Q: The target is a bacterial MoaD/ThiS family protein: MENFPKPIKIKIFYDKDLKEITQKNSEESIVSEGIYFIDLLYFIFSSYPEISKIFPPGKLGLLLNGERPNEFDILEDGDEVSLIGVKEVEETRWN

The starting binder is a nanobody, numbered sequentially along its chain: DVQLVESGGGLVQPGGSLRLSCAASESISSIPAIAWYRQGPGEQRELVAVIFLNGWTFYADSVKGRFTISRDNAKNMVYLLMSNLRPEDTAVYYCNRFRDSPWGQGTQVTVSS

Co-folded model of the target and the binder:
């Protein structure tokens, strides 16, 4: 048994509005097993701070494997996360 | 030495309210996420609430509907409004960057039954 968390791969997809910031449609991120969805969000917003400035709550949607995420979902290898810039009100709300 | 300074703790009756404050020694306008944690007697520190720079908030199940985290970037402050307090909310509360260390001294909240 290893004393260190094993690496897992997460696929992140950016819609057309998000790719104006990220300059890519998708990327693969290597993270430690056992991290929560909220940890991945922290990584994304740290990597692309402009997302936070342009997409307040209500303007940014999130999907985890095609469904609405829970903030403390534990990520698994091969999980797919989508960031979607919404022009109008359908927002992803966590609380 | 950069620290976040917690204040606003105290003794309160069950069902009462308190607002905790977190004053940062540096600007928070570029900090992606700030969190409140708490540690009860003999317990491990647990995450209570997180606020992201874009305004998203997240809460532990034990406090959902009762606690509200907010940030005021202009005042360099983060707040935790605690309502309908219960004895099990008794703890030292800490404010820090999400997933960061070191920790400040915290602020004691005691809910007496």
């Amino acid at each position: 048994m290893e004393n260190f968390p094993k690496p897992i791969k997460i696929k992140i997809f950016y819609d057309k509005d998000l790719k104006e910031i990220t300059q890519k449609n998708s990327e693969e991120s290597i993270v430690s097993e056992g991290i929560y969805f909220i940890d991945l969000l922290y990584f994304i917003f740290s990597s692309y701070p402009e997302i936070s400035k342009i997409f307040p709550p209500g303007k940014l949607g999130l999907l985890l494997n095609g469904e609405r995420p829970n903030e403390f979902d534990i990520l698994e290898d091969g999980d797919e996360v989508s960031l979607i810039g919404v022009k109008e009100v359908e927002e992803t709300r966590w609380n | 030495d950069v620290q976040l300074v917690e204040s606003g703790g105290g003794l309160v009756q069950p069902g009462g309210s308190l607002r905790l404050s977190c004053a940062a020694s540096e600007s928070i306008s570029s900090i992606p996420a700030i969190a409140w944690y708490r540690q009860g007697p003999g317990e491990q520190r647990e995450l209570v609430a997180v606020i992201f720079l874009n305004g998203w908030t997240f809460y532990a199940d034990s406090v959902k509907g009762r606690f509200t985290i907010s940030r005021d970037n202009a005042k360099n402050m983060v707040y935790l409004l605690m309502s309908n307090l219960r004895p099990e909310d008794t703890a030292v509360y800490y404010c820090n960057r999400f997933r960061d260390s070191p920790w400040g001294q915290g602020t004691q909240v005691t809910v007496s039954s």

A: Every structure and binding outcome here is a computed prediction, not a measurement.

Q: If the binder took alanine 33 to glutamate, valine 50 to tyrosine and tyrosine 59 to phenylalanine, would it lose grip?

A: Yes, its predicted grip loosens greatly. Ala33 and Val50 originally rest against the target's Tyr42 and Ile38, while Tyr59 only grazes the target. Larger side chains may crowd that patch, but no reliable pose emerges to show it.

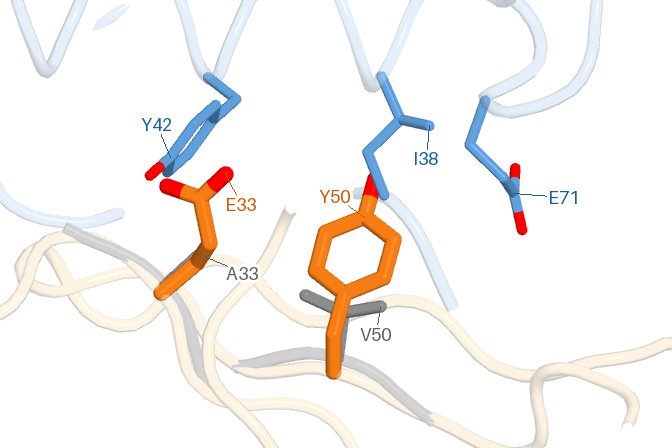
Valine 50 to tyrosine and alanine 33 to glutamate are overlaid on the earlier pose, with old side chains gray, new ones orange, and target Ile38, Tyr42 and Glu71 blue. Only one of the repeated predictions is pictured each time, with dashes for its possible hydrogen bonds; a bond that most other predictions lack is treated as absent in the text.

Q: How do leucine 53 to serine and phenylalanine 98 to tyrosine affect affinity?

A: Predicted affinity increases, and both enter the parent sequence, the base for subsequent rounds. Ser53 hydrogen-bonds to target Ser52, where leucine only packed. Tyr98 keeps the ring contacts with target Ile38 and Tyr42 and adds a hydrogen bond to Asp39. Both new hydroxyls appear to find polar partners, so either could explain the gain.

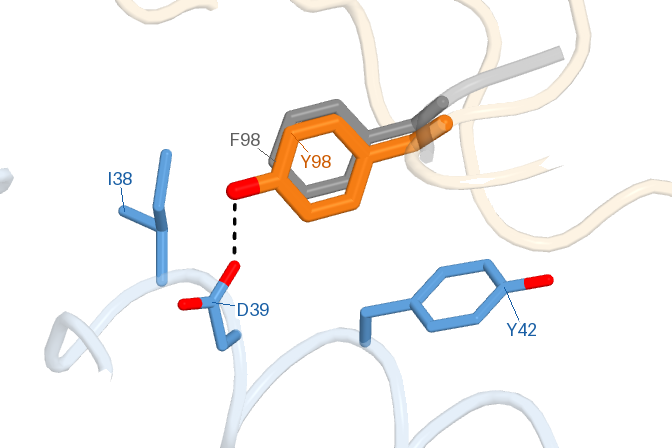
Phenylalanine 98 to tyrosine is shown beside target Ile38, Asp39 and Tyr42.

Q: Rate proline 32 to tyrosine, phenylalanine 58 to tryptophan and arginine 99 to glycine: helps, hurts, or neutral?

A: The combination is predicted to hurt badly, leaving no trustworthy pose. Glycine cannot keep Arg99's salt bridge to target Asp39, and the larger rings may not fit where Pro32 meets target Tyr42 and Phe58 meets target Ile38.

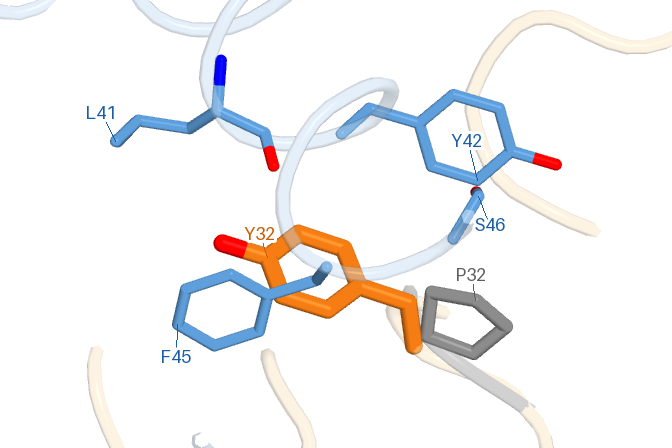
Proline 32 to tyrosine is overlaid on the earlier pose near target Tyr42, Phe45 and Ser46.

Q: Would proline 32 to valine, phenylalanine 52 to methionine and asparagine 54 to glycine loosen the grip?

A: No, the modelled grip tightens, and all three join the parent sequence. Val32 and Met52 lie against target Tyr42 and Phe45, while Gly54 gives up asparagine's packing on target Phe45 and Ser52. Binder Trp56 leaves target Leu41 but gains Pro56 and a hydrogen bond to the Phe55 backbone. A slimmer CDR2 loop may let it settle better, though this round isolates no substitution.

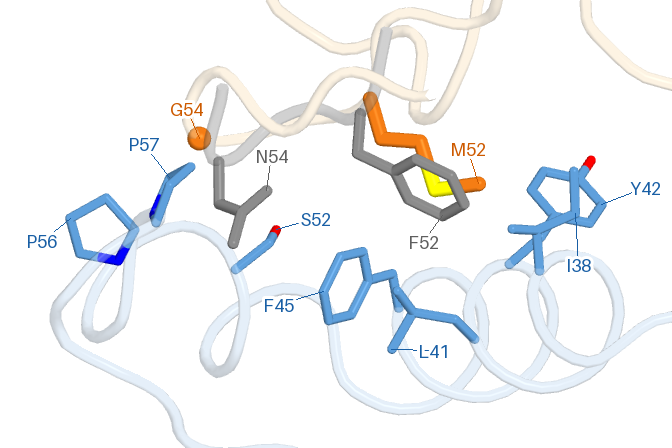
Phenylalanine 52 to methionine and asparagine 54 to glycine appear with target Tyr42, Phe45 and Ser52.

Q: Evaluate methionine 52 to leucine, serine 53 to isoleucine and phenylalanine 58 to histidine.

A: Computed affinity falls sharply, and the binder's placement becomes uncertain. Branched leucine may fit target Tyr42 and Phe45 less well than flexible methionine, and polar histidine may suit target Ile38 and Leu41 poorly.

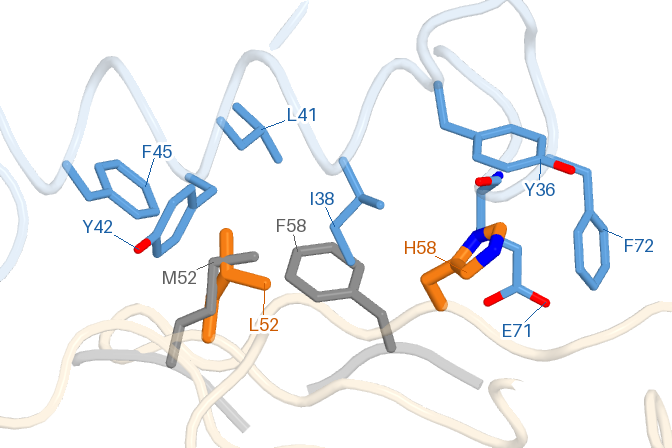
Phenylalanine 58 to histidine and methionine 52 to leucine appear with target Ile38, Leu41, Tyr42 and Phe45.

Q: Is aspartate 100 to glycine helpful, harmful, or neutral?

A: About neutral in the prediction, so the parent sequence keeps aspartate. Neither residue at this CDR3 position touches the target consistently.

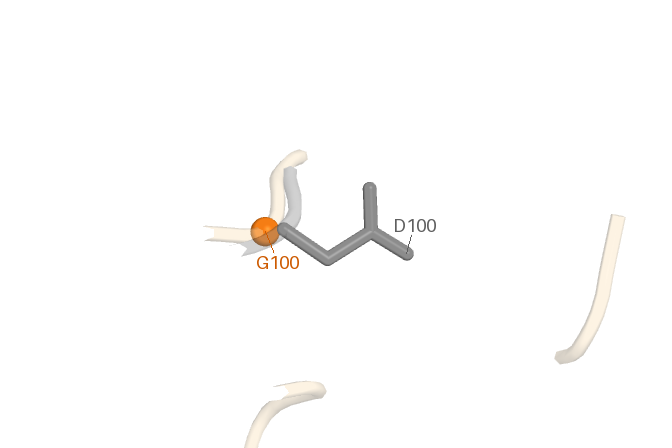
Aspartate 100 to glycine is shown with no target residue close enough to draw.

Q: With methionine 52 to phenylalanine and glycine 54 to threonine, would the binder lose grip?

A: Yes, its expected grip loosens considerably. Phe52 still meets target Tyr42 and Phe45, and Thr54 now leans on target Ser52. However, binder Trp56 loses its hydrogen bond and Val32 loses target Phe45, suggesting that the added bulk displaces neighbours.

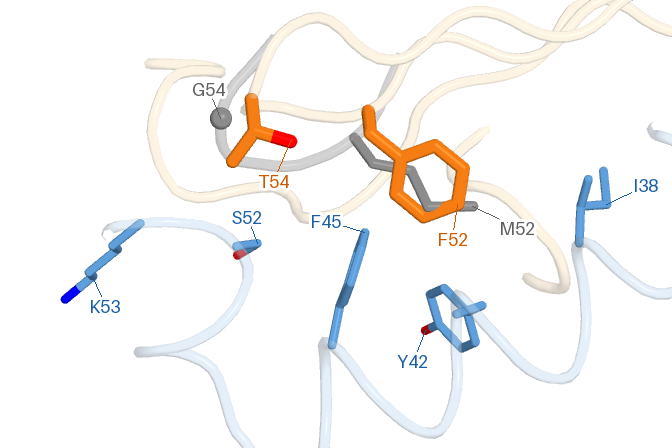
Methionine 52 to phenylalanine and glycine 54 to threonine appear with target Tyr42, Phe45 and Ser52.

Q: What do valine 32 to isoleucine, methionine 52 to leucine and phenylalanine 58 to methionine do to affinity?

A: Predicted affinity drops steeply, with no dependable pose. The parent residues cover target Tyr42, Phe45, Ile38 and Leu41. All the replacements are hydrophobic too, so shape probably matters here.

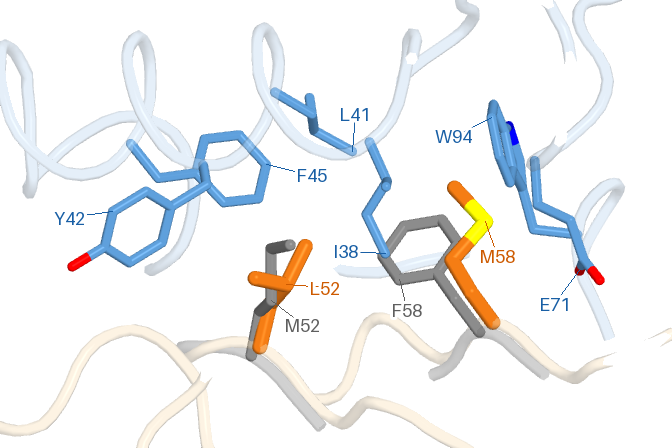
Phenylalanine 58 to methionine and methionine 52 to leucine appear with target Ile38, Leu41, Tyr42 and Phe45.

Q: How would you rate serine 53 to histidine with glycine 55 to serine?

A: The pair is predicted to hurt. Both positions only skim the target before and after, near its Ser52 and Pro57, so the contacts do not explain the loss.

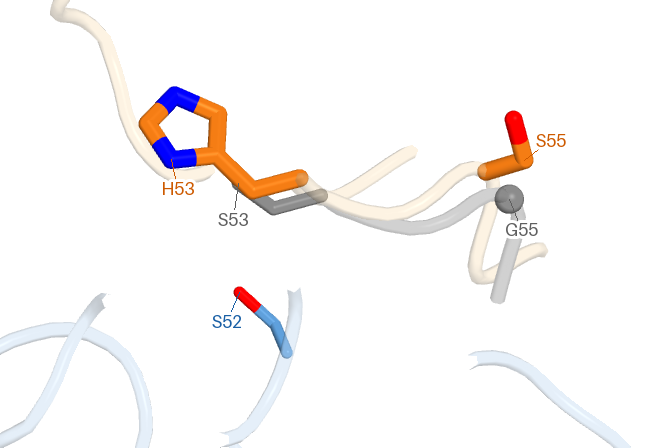
Serine 53 to histidine and glycine 55 to serine are shown near target Ser52.

Q: Would serine 53 to arginine and phenylalanine 58 to valine weaken the grip?

A: Yes, the computed grip weakens greatly. Arg53 stays at the fringe. Val58 reaches target Phe72 but loses Leu41, and binder Arg99 loses target Phe43. Valine may be too short to fill the ring's space.

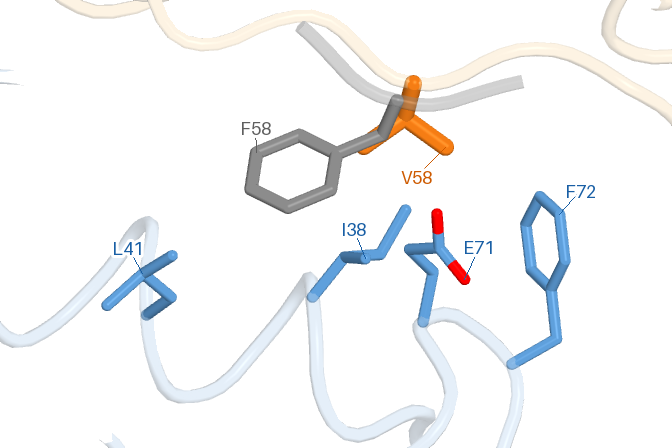
Phenylalanine 58 to valine is shown among target Ile38, Leu41, Glu71 and Phe72.

Q: Evaluate alanine 33 to serine, phenylalanine 58 to tryptophan and arginine 99 to asparagine.

A: Expected affinity decreases sharply, and no convincing pose remains. Neutral asparagine cannot form Arg99's salt bridge with target Asp39, though added polarity beside target Tyr42 or bulk beside Ile38 could also contribute.

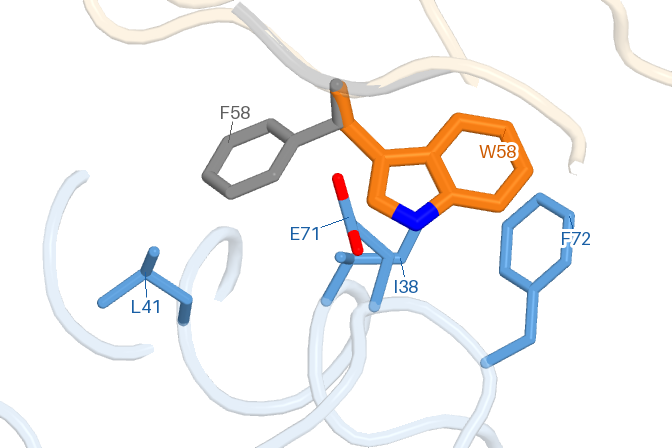
Phenylalanine 58 to tryptophan is overlaid on the earlier pose near target Ile38, Leu41 and Glu71.

Q: Does methionine 52 to phenylalanine alone help, hurt, or do neither?

A: It hurts predicted binding badly, although the ring retains target Tyr42 and Phe45 and even adds Ile38. The contacts do not explain this, but methionine may mould to the surface better, and it plausibly contributes to round four's gain.

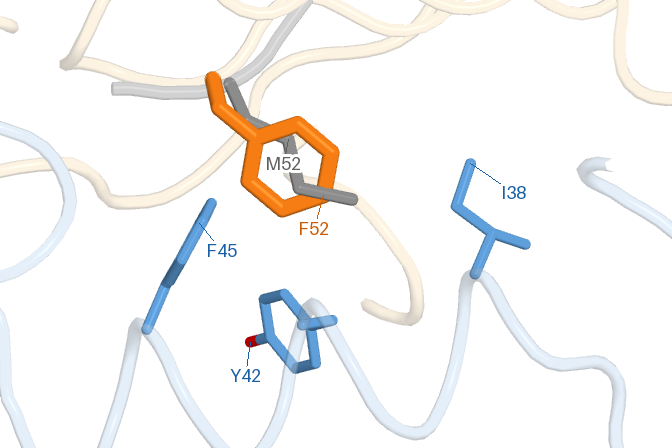
Methionine 52 to phenylalanine is shown beside target Ile38, Tyr42 and Phe45.

Q: Would tryptophan 56 to methionine with phenylalanine 58 to tyrosine cost the binder grip?

A: Yes, its modelled grip is far looser and its position unresolved. Trp56 spans target Phe45, Pro56, Pro57, Leu60 and Leu62 and hydrogen-bonds to the Phe55 backbone. Methionine lacks both the broad ring and its hydrogen-bond donor, though Tyr58's hydroxyl may share the blame.

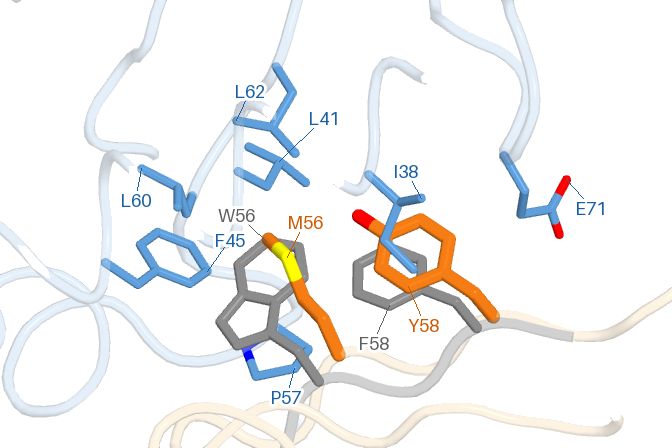
Tryptophan 56 to methionine and phenylalanine 58 to tyrosine appear with target Ile38, Phe45, Pro57 and Leu60.

Q: How does affinity respond to glycine 54 to histidine and arginine 99 to asparagine?

A: It is predicted to fall a long way, without a credible pose. Histidine may crowd the loop near target Ser52, while asparagine again removes the charge paired with target Asp39.

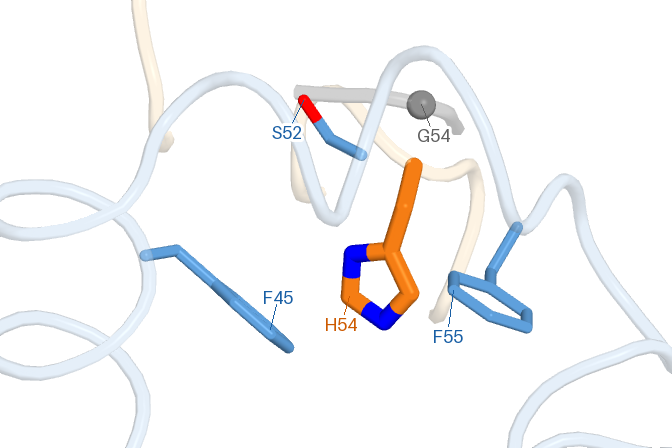
Glycine 54 to histidine is shown near target Phe45, Ser52 and Phe55.

Q: Rate threonine 57 to lysine: helps, hurts, or neutral?

A: It helps predicted binding and joins the parent sequence. Thr57 has no lasting target contact, whereas Lys57 rests against target Asn95 and forms a backbone-to-backbone hydrogen bond with Trp94. With no new salt bridge, the benefit may come from positioning the target's tail rather than from charge.

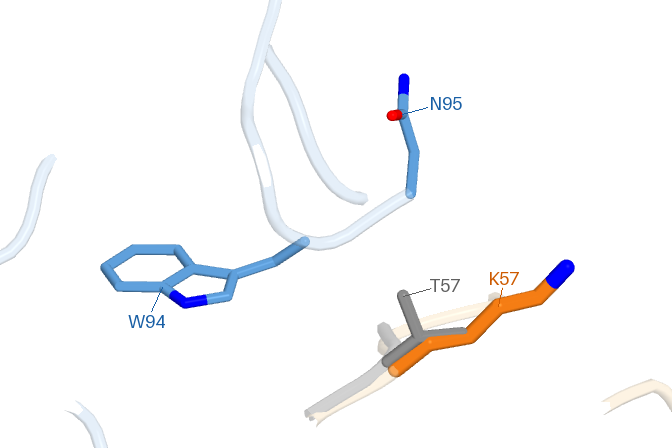
Threonine 57 to lysine is shown beside target Trp94 and Asn95.

Q: Would glycine 54 to leucine loosen the grip?

A: Yes, the predicted grip loosens greatly. Leucine presses on target Ser52, Lys53 and Pro56, where glycine only brushes the surface. Together with the threonine and histidine variants, this suggests that the loop needs glycine's small size or backbone freedom.

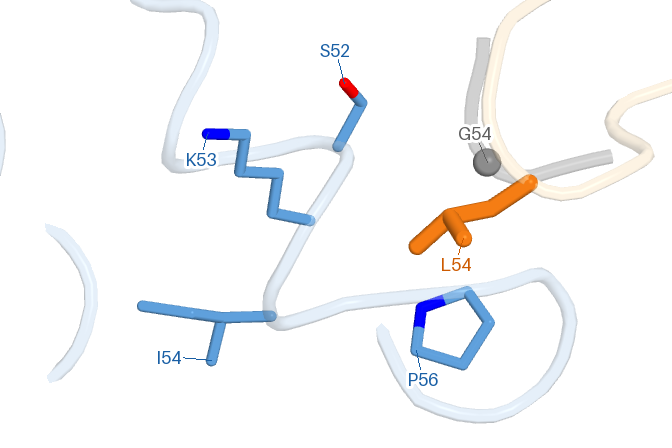
Glycine 54 to leucine is shown near target Ser52, Lys53 and Pro56.

Q: Evaluate phenylalanine 58 to tryptophan by itself.

A: Computed affinity decreases sharply. Tryptophan keeps target Ile38, Leu41 and Glu71 and reaches Leu62, but loses Trp94. The larger ring may disturb the fit against the target's tail.

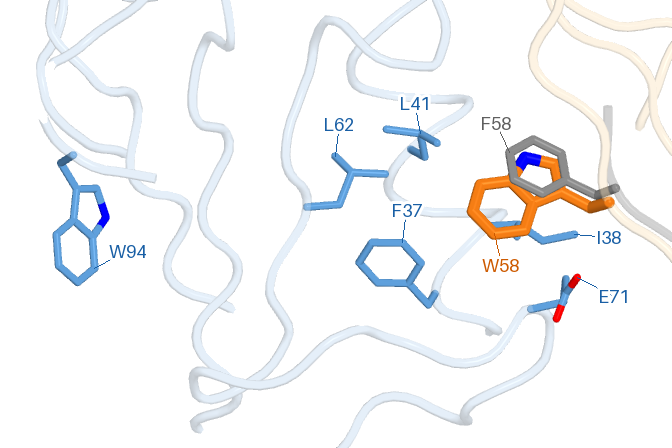
Phenylalanine 58 to tryptophan is shown among target Ile38, Leu41, Leu62 and Trp94.

Q: Are alanine 33 to glutamate and phenylalanine 58 to leucine helpful, harmful, or neutral?

A: Together they are predicted to be very harmful, giving no settled pose. Glutamate brings bulk and charge where alanine meets target Tyr42, and leucine removes the flat ring against target Ile38, Leu41 and Trp94. Either could be responsible.

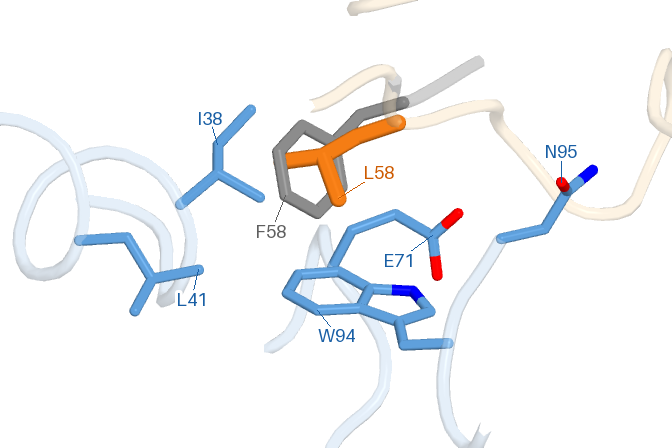
Phenylalanine 58 to leucine is shown among target Ile38, Leu41, Glu71 and Trp94.

Q: Which design is best overall?

A: The parent sequence from round fifteen, carrying Val32, Met52, Ser53, Gly54, Lys57 and Tyr98. It is predicted to bind far better than the start, with a confidently modelled interface: DVQLVESGGGLVQPGGSLRLSCAASESISSIVAIAWYRQGPGEQRELVAVIMSGGWKFYADSVKGRFTISRDNAKNMVYLLMSNLRPEDTAVYYCNRYRDSPWGQGTQVTVSS

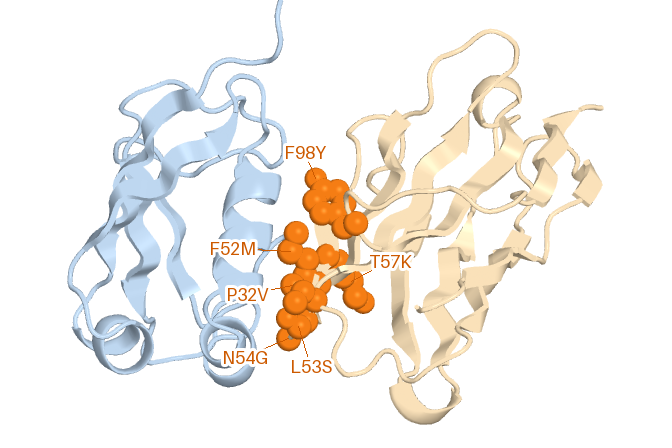
The final complex shows the target in pale blue and the binder in pale orange, with substituted side chains as orange spheres.

Q: What does this target want from a binder?

A: The predictions favor closely fitted hydrophobic side chains over the target's helical Ile38, Leu41, Tyr42 and Phe45. On the binder, that means compact Val32 and Ala33, flexible Met52, broad Trp56, and Phe58, where every replacement tried, mostly alongside other substitutions, fares far worse.

Around that core, they favor matched polar groups. Binder Tyr98 and Arg99 pair with target Asp39, Ser53 with target Ser52, and Lys57's backbone with target Trp94. The framework's Leu47 and Lys64 meet target Phe72 and Glu71, though no round tests them.

They disfavor phenylalanine at binder position 52, bulk at 54 and tryptophan at 58, even when new contacts appear. Losing Trp56 or Arg99, or placing glutamate at 33, also looks costly, although that evidence comes only from combined substitutions.